A nanobody against the alpha subunit of protocatechuate 3,4-dioxygenase

This site on the alpha subunit of Mycobacterium ahvazicum protocatechuate 3,4-dioxygenase poses a mixed chemical problem. Aliphatic side chains and prolines lie beside exposed backbone, a glutamate and several arginines, so a binder must cover nonpolar surface without stranding polar groups. Every structure and binding outcome here is computed, and none is measured.

The target sequence: MPCAAELVRDSDAGTIRLHGTVYDGDETPVPDALVELWQAGDGCTGWGRAATDSDGHYGFTTVLPQHPPFFALTVFARGLLDRLFTRAYLPGADPGTDPVLGAVDAERRATLLCVPESRKDYRFDIRLQGRRETVFLAYRGAGG

The starting nanobody, numbered sequentially rather than by an antibody scheme: EVQLVESGGGLVQAGGSLRLSCVASGIILSGGPMAWYRQPPGNERDWVATIYRGTINYADSVKGRFTVSRDNAKNTLYLQMNSLEPEDTATYYCWDQAHMIWGQGTLVTVSS

In the starting model, CDR3 lies against the target's short helix and neighboring loops. CDR2 and framework W47 meet the target strand from V115 to S118, while framework D46 pairs with target R119. Each mutant is made from the running best and compared with it, and all edits are to the nanobody.

We begin with T50→A, N57→D and A98→S. In CDR2, T50 hydrogen-bonds to the backbone of target P116 and N57 rests on target E117, while A98 in CDR3 grazes target A110. In summary, the prediction is a large setback. No reliable pose emerges. Losing the hydroxyl and putting an acid beside a glutamate are both plausible causes.

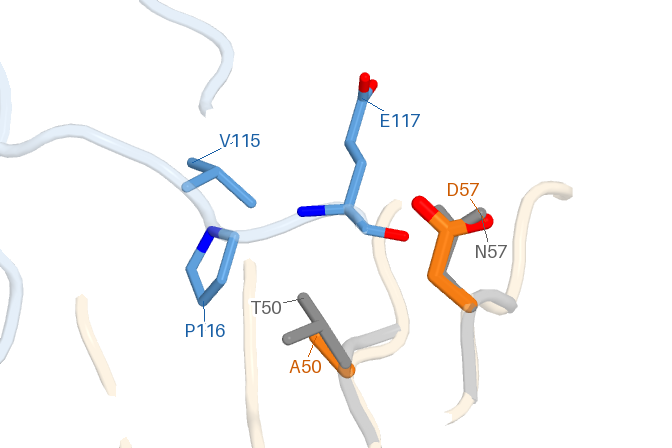
T50→A and N57→D laid onto the earlier pose near target V115, P116 and E117, with old side chains gray, new ones orange and target residues blue. Each close-up shows one of several predicted models, with close polar atoms joined by dashes; the text counts only contacts that most of the models share.

G32→W changes a CDR1 glycine that has no lasting target contact. Taken on its own, it appears in the model to favor binding strongly, and it becomes the running best. The indole packs against target A110, T111 and R132, probably covering surface that glycine leaves bare. A broad ring suits both small methyl-bearing residues and an arginine's long side chain.

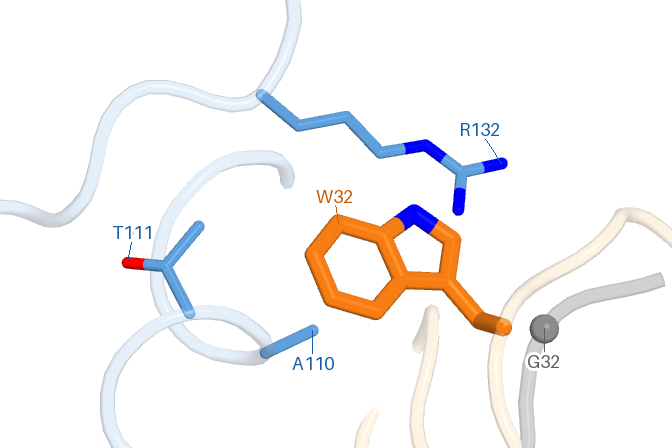
G32→W with target A110, T111 and R132.

Next come G31→I, P33→R and R53→Q. In CDR1, G31 brushes target R132 and P33 sits on target V115, while R53 in CDR2 lies near the like charge of target R127. Predicted binding after these edits is much weaker. The complex cannot be placed with confidence. Any relief of repulsion may be outweighed by crowding at 31 or by a charge against the valine.

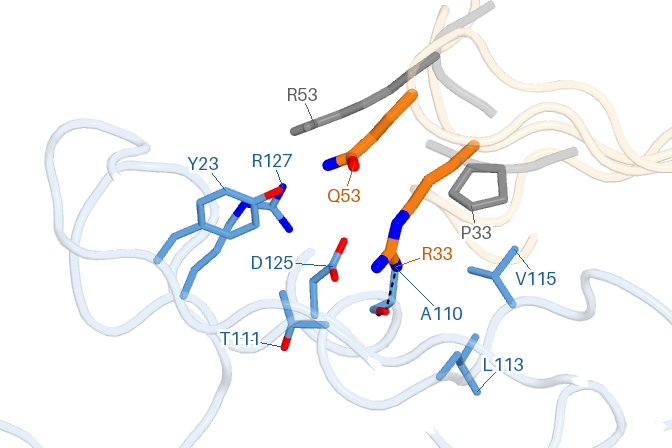
R53→Q and P33→R with target residues including V115, D125 and R127.

W32→Y alters the ring lying on target A110, T111 and R132. Our model estimates that it diminishes binding, so tryptophan stays. Tyrosine keeps A110 and R132 but misses T111, and nanobody M100 loses target A93. The smaller ring probably covers this patch less completely.

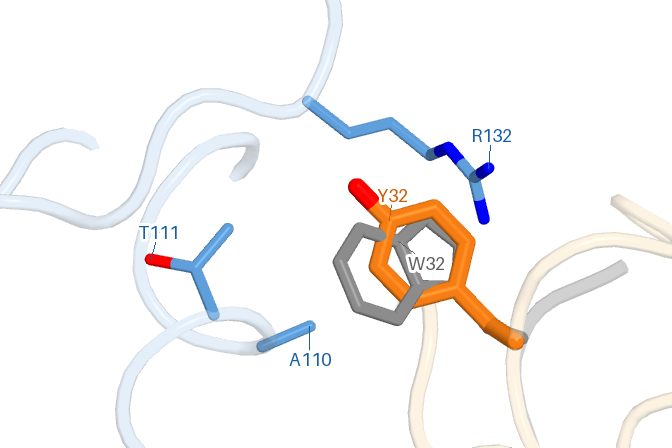
W32→Y with target A110, T111 and R132.

A98→G and M100→I both lie in CDR3. A98 skims target A106 and A110, and M100 packs among target A93, P95, L101, R109 and L113. For this pair, computed binding improves, and both edits are carried forward. G98 still grazes A110, I100 holds P95, R109 and L113, and nanobody W95 now reaches L113 too. A compact, branched side chain may let the loop seat better, though neither edit is tested alone.

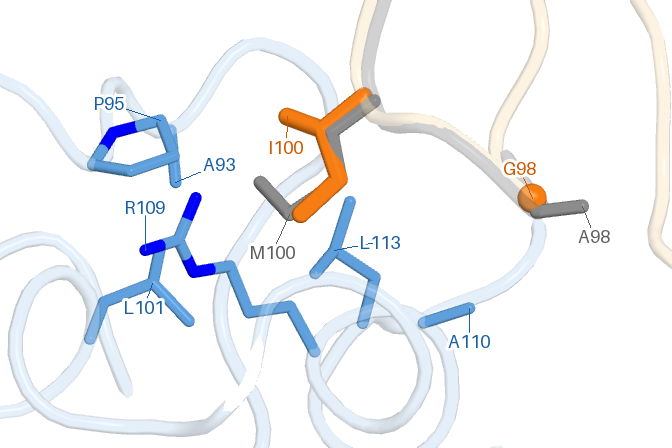
M100→I and A98→G with target A93, P95, L101, R109, A110 and L113.

Another mutant combines T50→L, Y52→W and Q97→V. T50 bonds to the target P116 backbone, Y52 just reaches target R127, and Q97 in CDR3 both packs against target A110 and L113 and hydrogen-bonds to their backbone. The predicted result is a large setback. There is no dependable pose, perhaps because leucine and valine side chains cannot replace those hydrogen bonds.

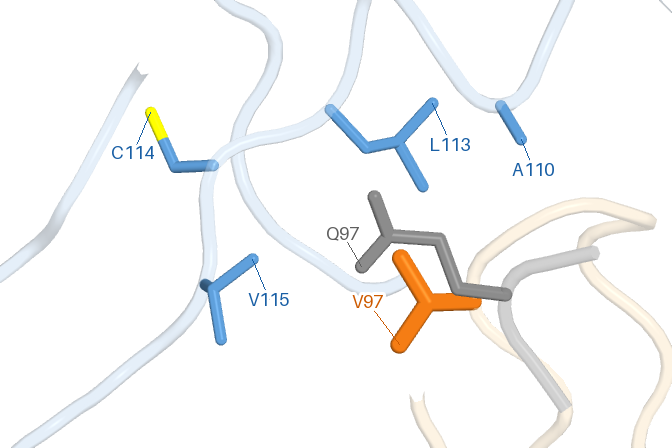
Q97→V laid onto the earlier pose near target A110, L113, C114 and V115.

Then come G31→I, Q97→T and I100→P. Here G31 makes a backbone hydrogen bond with target R132, Q97 grips target A110 and L113, and I100 lies on target P95, R109 and L113. Taken together, the edits appear in the model to disfavor binding strongly. No convincing complex forms. Threonine may be too short to do the glutamine's job, and isoleucine or proline could distort its loop.

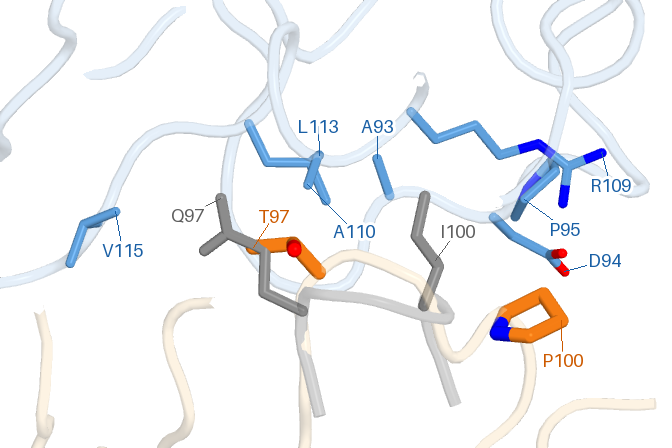
Q97→T and I100→P with target residues including P95, R109, A110 and L113.

Y52→D, R53→G and T55→R all fall in CDR2, where Y52 only brushes target R127 and neither R53 nor T55 has a persistent contact. Binding after these edits is predicted to be stronger, and this mutant becomes the running best. D52 forms a salt bridge with target R123, R55 forms one with target E117, and G53 stays free of the target. Matching these charges probably outweighs the closeness of R55 to R123, although the credit belongs to the set.

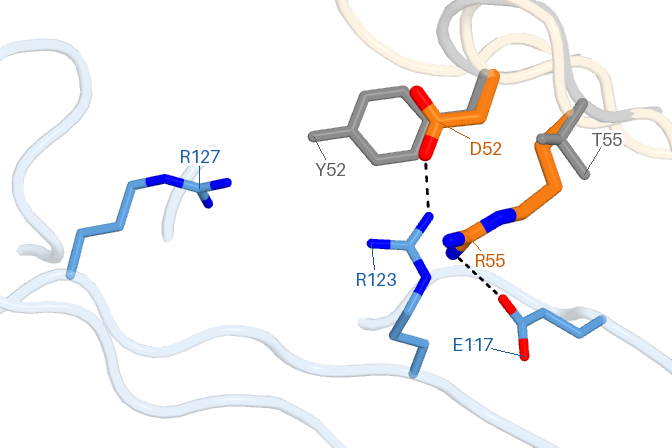
T55→R and Y52→D with target E117, R123 and R127.

In S30→G, P33→A and H99→Y, only P33 starts with a steady contact, on target V115. Our model estimates that binding barely changes, and the running best stands. Alanine still packs on V115, so a small nonpolar side chain seems sufficient, and G30 and Y99 remain unengaged. Elsewhere, nanobody W47 and W95 gain contacts while Q97 and W102 lose some, changes that may cancel.

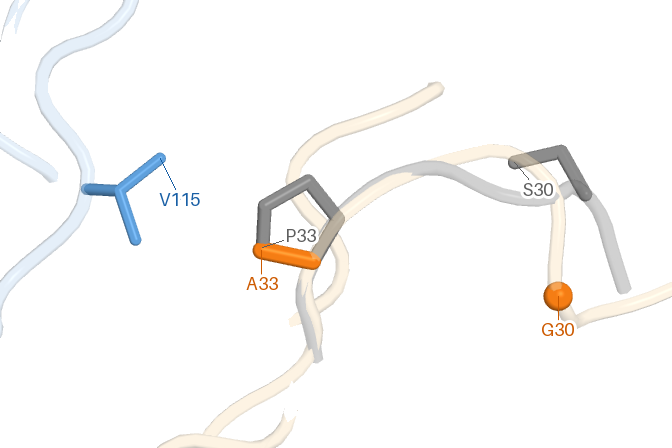
P33→A and S30→G with target V115.

L29→I and S30→G change CDR1 residues with no regular hold on the target. Here predicted binding holds about level, and the pair is not kept. Neither replacement engages the target, which probably explains the indifference.

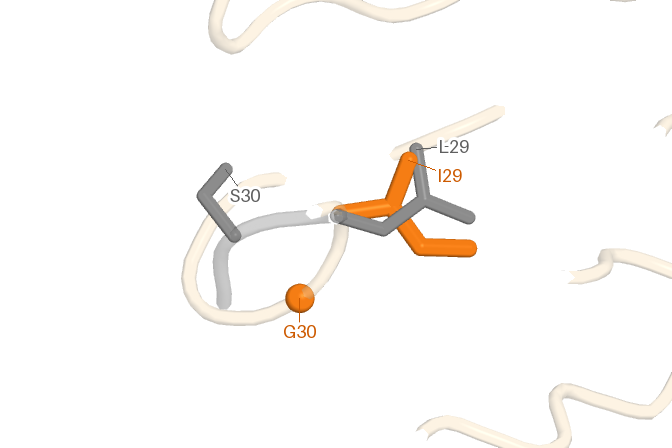
S30→G and L29→I, with no target residue close enough to draw.

I56→L swaps a CDR2 residue that has no lasting contact for its isomer. The prediction amounts to a neutral change, so isoleucine stays. Leucine finds no partner either.

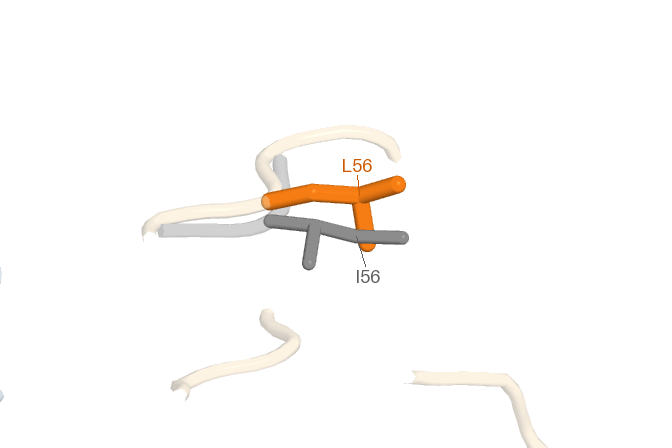
I56→L, with no target residue close enough to draw.

G31→D and W32→K replace the glycine that grazes target R132 and the ring on target A110, T111 and R132. As a pair, they appear in the model to disfavor binding heavily. D31 makes no stable contact, and K32 hydrogen-bonds to the backbone of target E107 instead of covering the patch. Lost aromatic packing is the likely cost, in keeping with the tyrosine result.

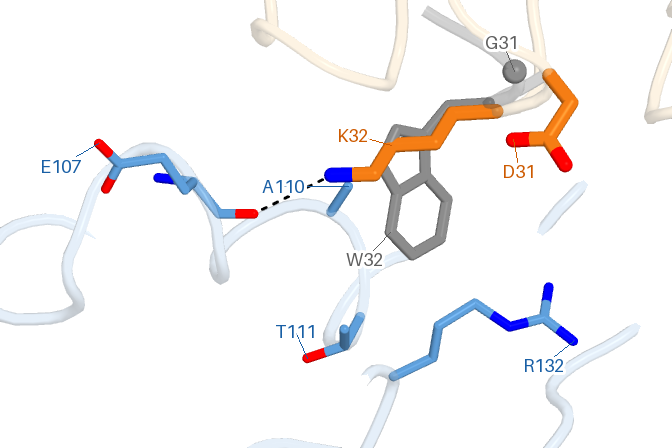
W32→K and G31→D with target E107, A110, T111 and R132.

Now take T50→D, R55→P and I100→L. T50 bonds to the target P116 backbone, R55 pairs with target E117, and I100 nestles among target P95, L101, R109 and L113. Predicted binding afterwards is far weaker. The pose becomes uncertain. Aspartate is ill suited to donating a hydrogen bond and proline cannot form a salt bridge, so the result says little about leucine itself.

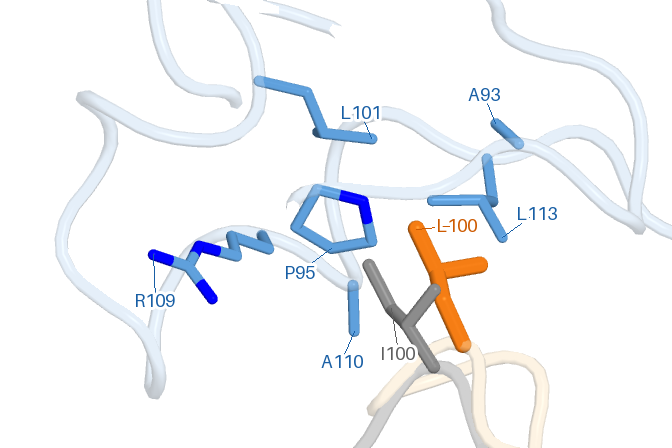
I100→L laid onto the earlier pose near target residues including P95, L101, R109 and L113.

I28→T changes a CDR1 residue with no consistent target contact. Our model estimates essentially no change in binding, and the edit is not carried forward. Threonine is equally unengaged, so polarity seems to matter little here.

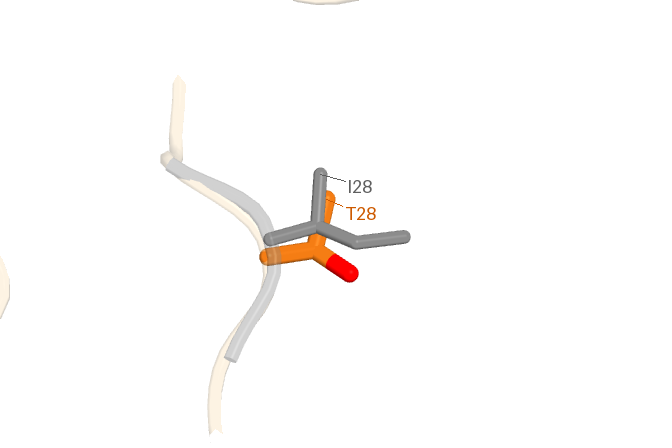
I28→T, with no target residue close enough to draw.

G31→A, T50→N and G98→S alter the glycines that skim target R132 and A110, respectively, and the threonine bonded to target P116. With this set, computed binding worsens, and the running best stands. N50 keeps the backbone hydrogen bond, A31 and S98 touch only lightly, and nanobody R55 loses its salt bridge to target E117. The larger side chains may nudge CDR2 out of position, but no one edit can be blamed.

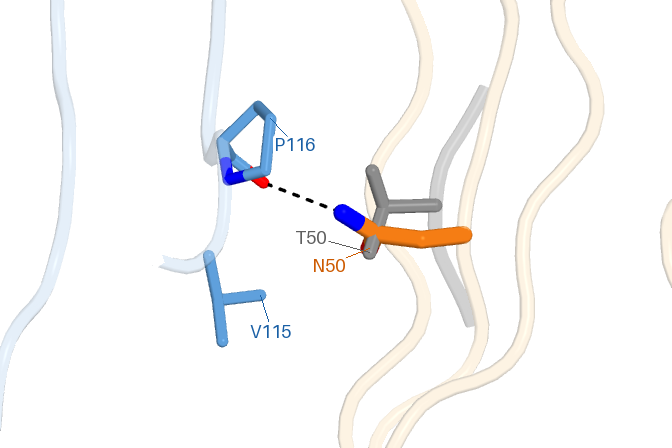
T50→N with target V115 and P116.

The overall best carries G32→W, Y52→D, R53→G, T55→R, A98→G and M100→I. It is predicted to bind far better than the start, with a confidently modelled interface.

Its sequence: EVQLVESGGGLVQAGGSLRLSCVASGIILSGWPMAWYRQPPGNERDWVATIDGGRINYADSVKGRFTVSRDNAKNTLYLQMNSLEPEDTATYYCWDQGHIIWGQGTLVTVSS

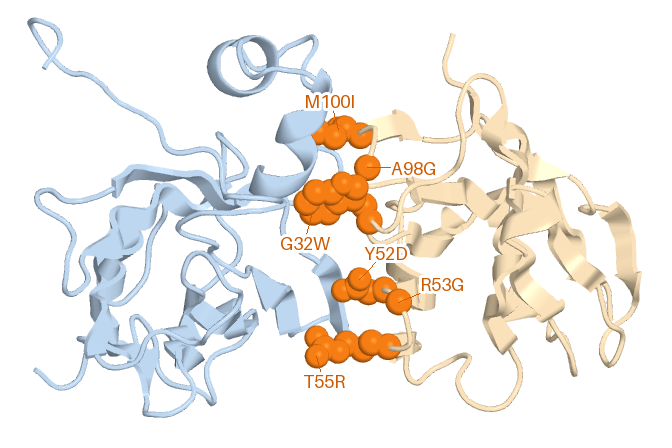
The whole final complex, with the target pale blue, the nanobody pale orange and side chains that differ from the start as orange spheres.

For this target, the predictions favor a broad aromatic at nanobody position 32, tryptophan over tyrosine, to cover target A110, T111 and R132. They favor isoleucine at 100, paired with glycine at 98, against the target patch around P95 and L113, and a small nonpolar residue at 33 on target V115. In CDR2 they favor an acid at 52 for target R123 and a base at 55 for target E117, tested together with glycine at 53. Nanobody D46, W47, W95 and W102 also carry the modelled interface but are never varied.

The predictions also favor keeping nanobody T50 and Q97 for their hydrogen bonds to target backbone, and glycine at 31. Every mutant that changes these fares worse, though always with other edits alongside. The combinations to avoid are those that strip these hydrogen bonds, break the charge pairs or put charges on the packing positions, while the substitutions tried at 28, 29, 30, 56 and 99 make little predicted difference.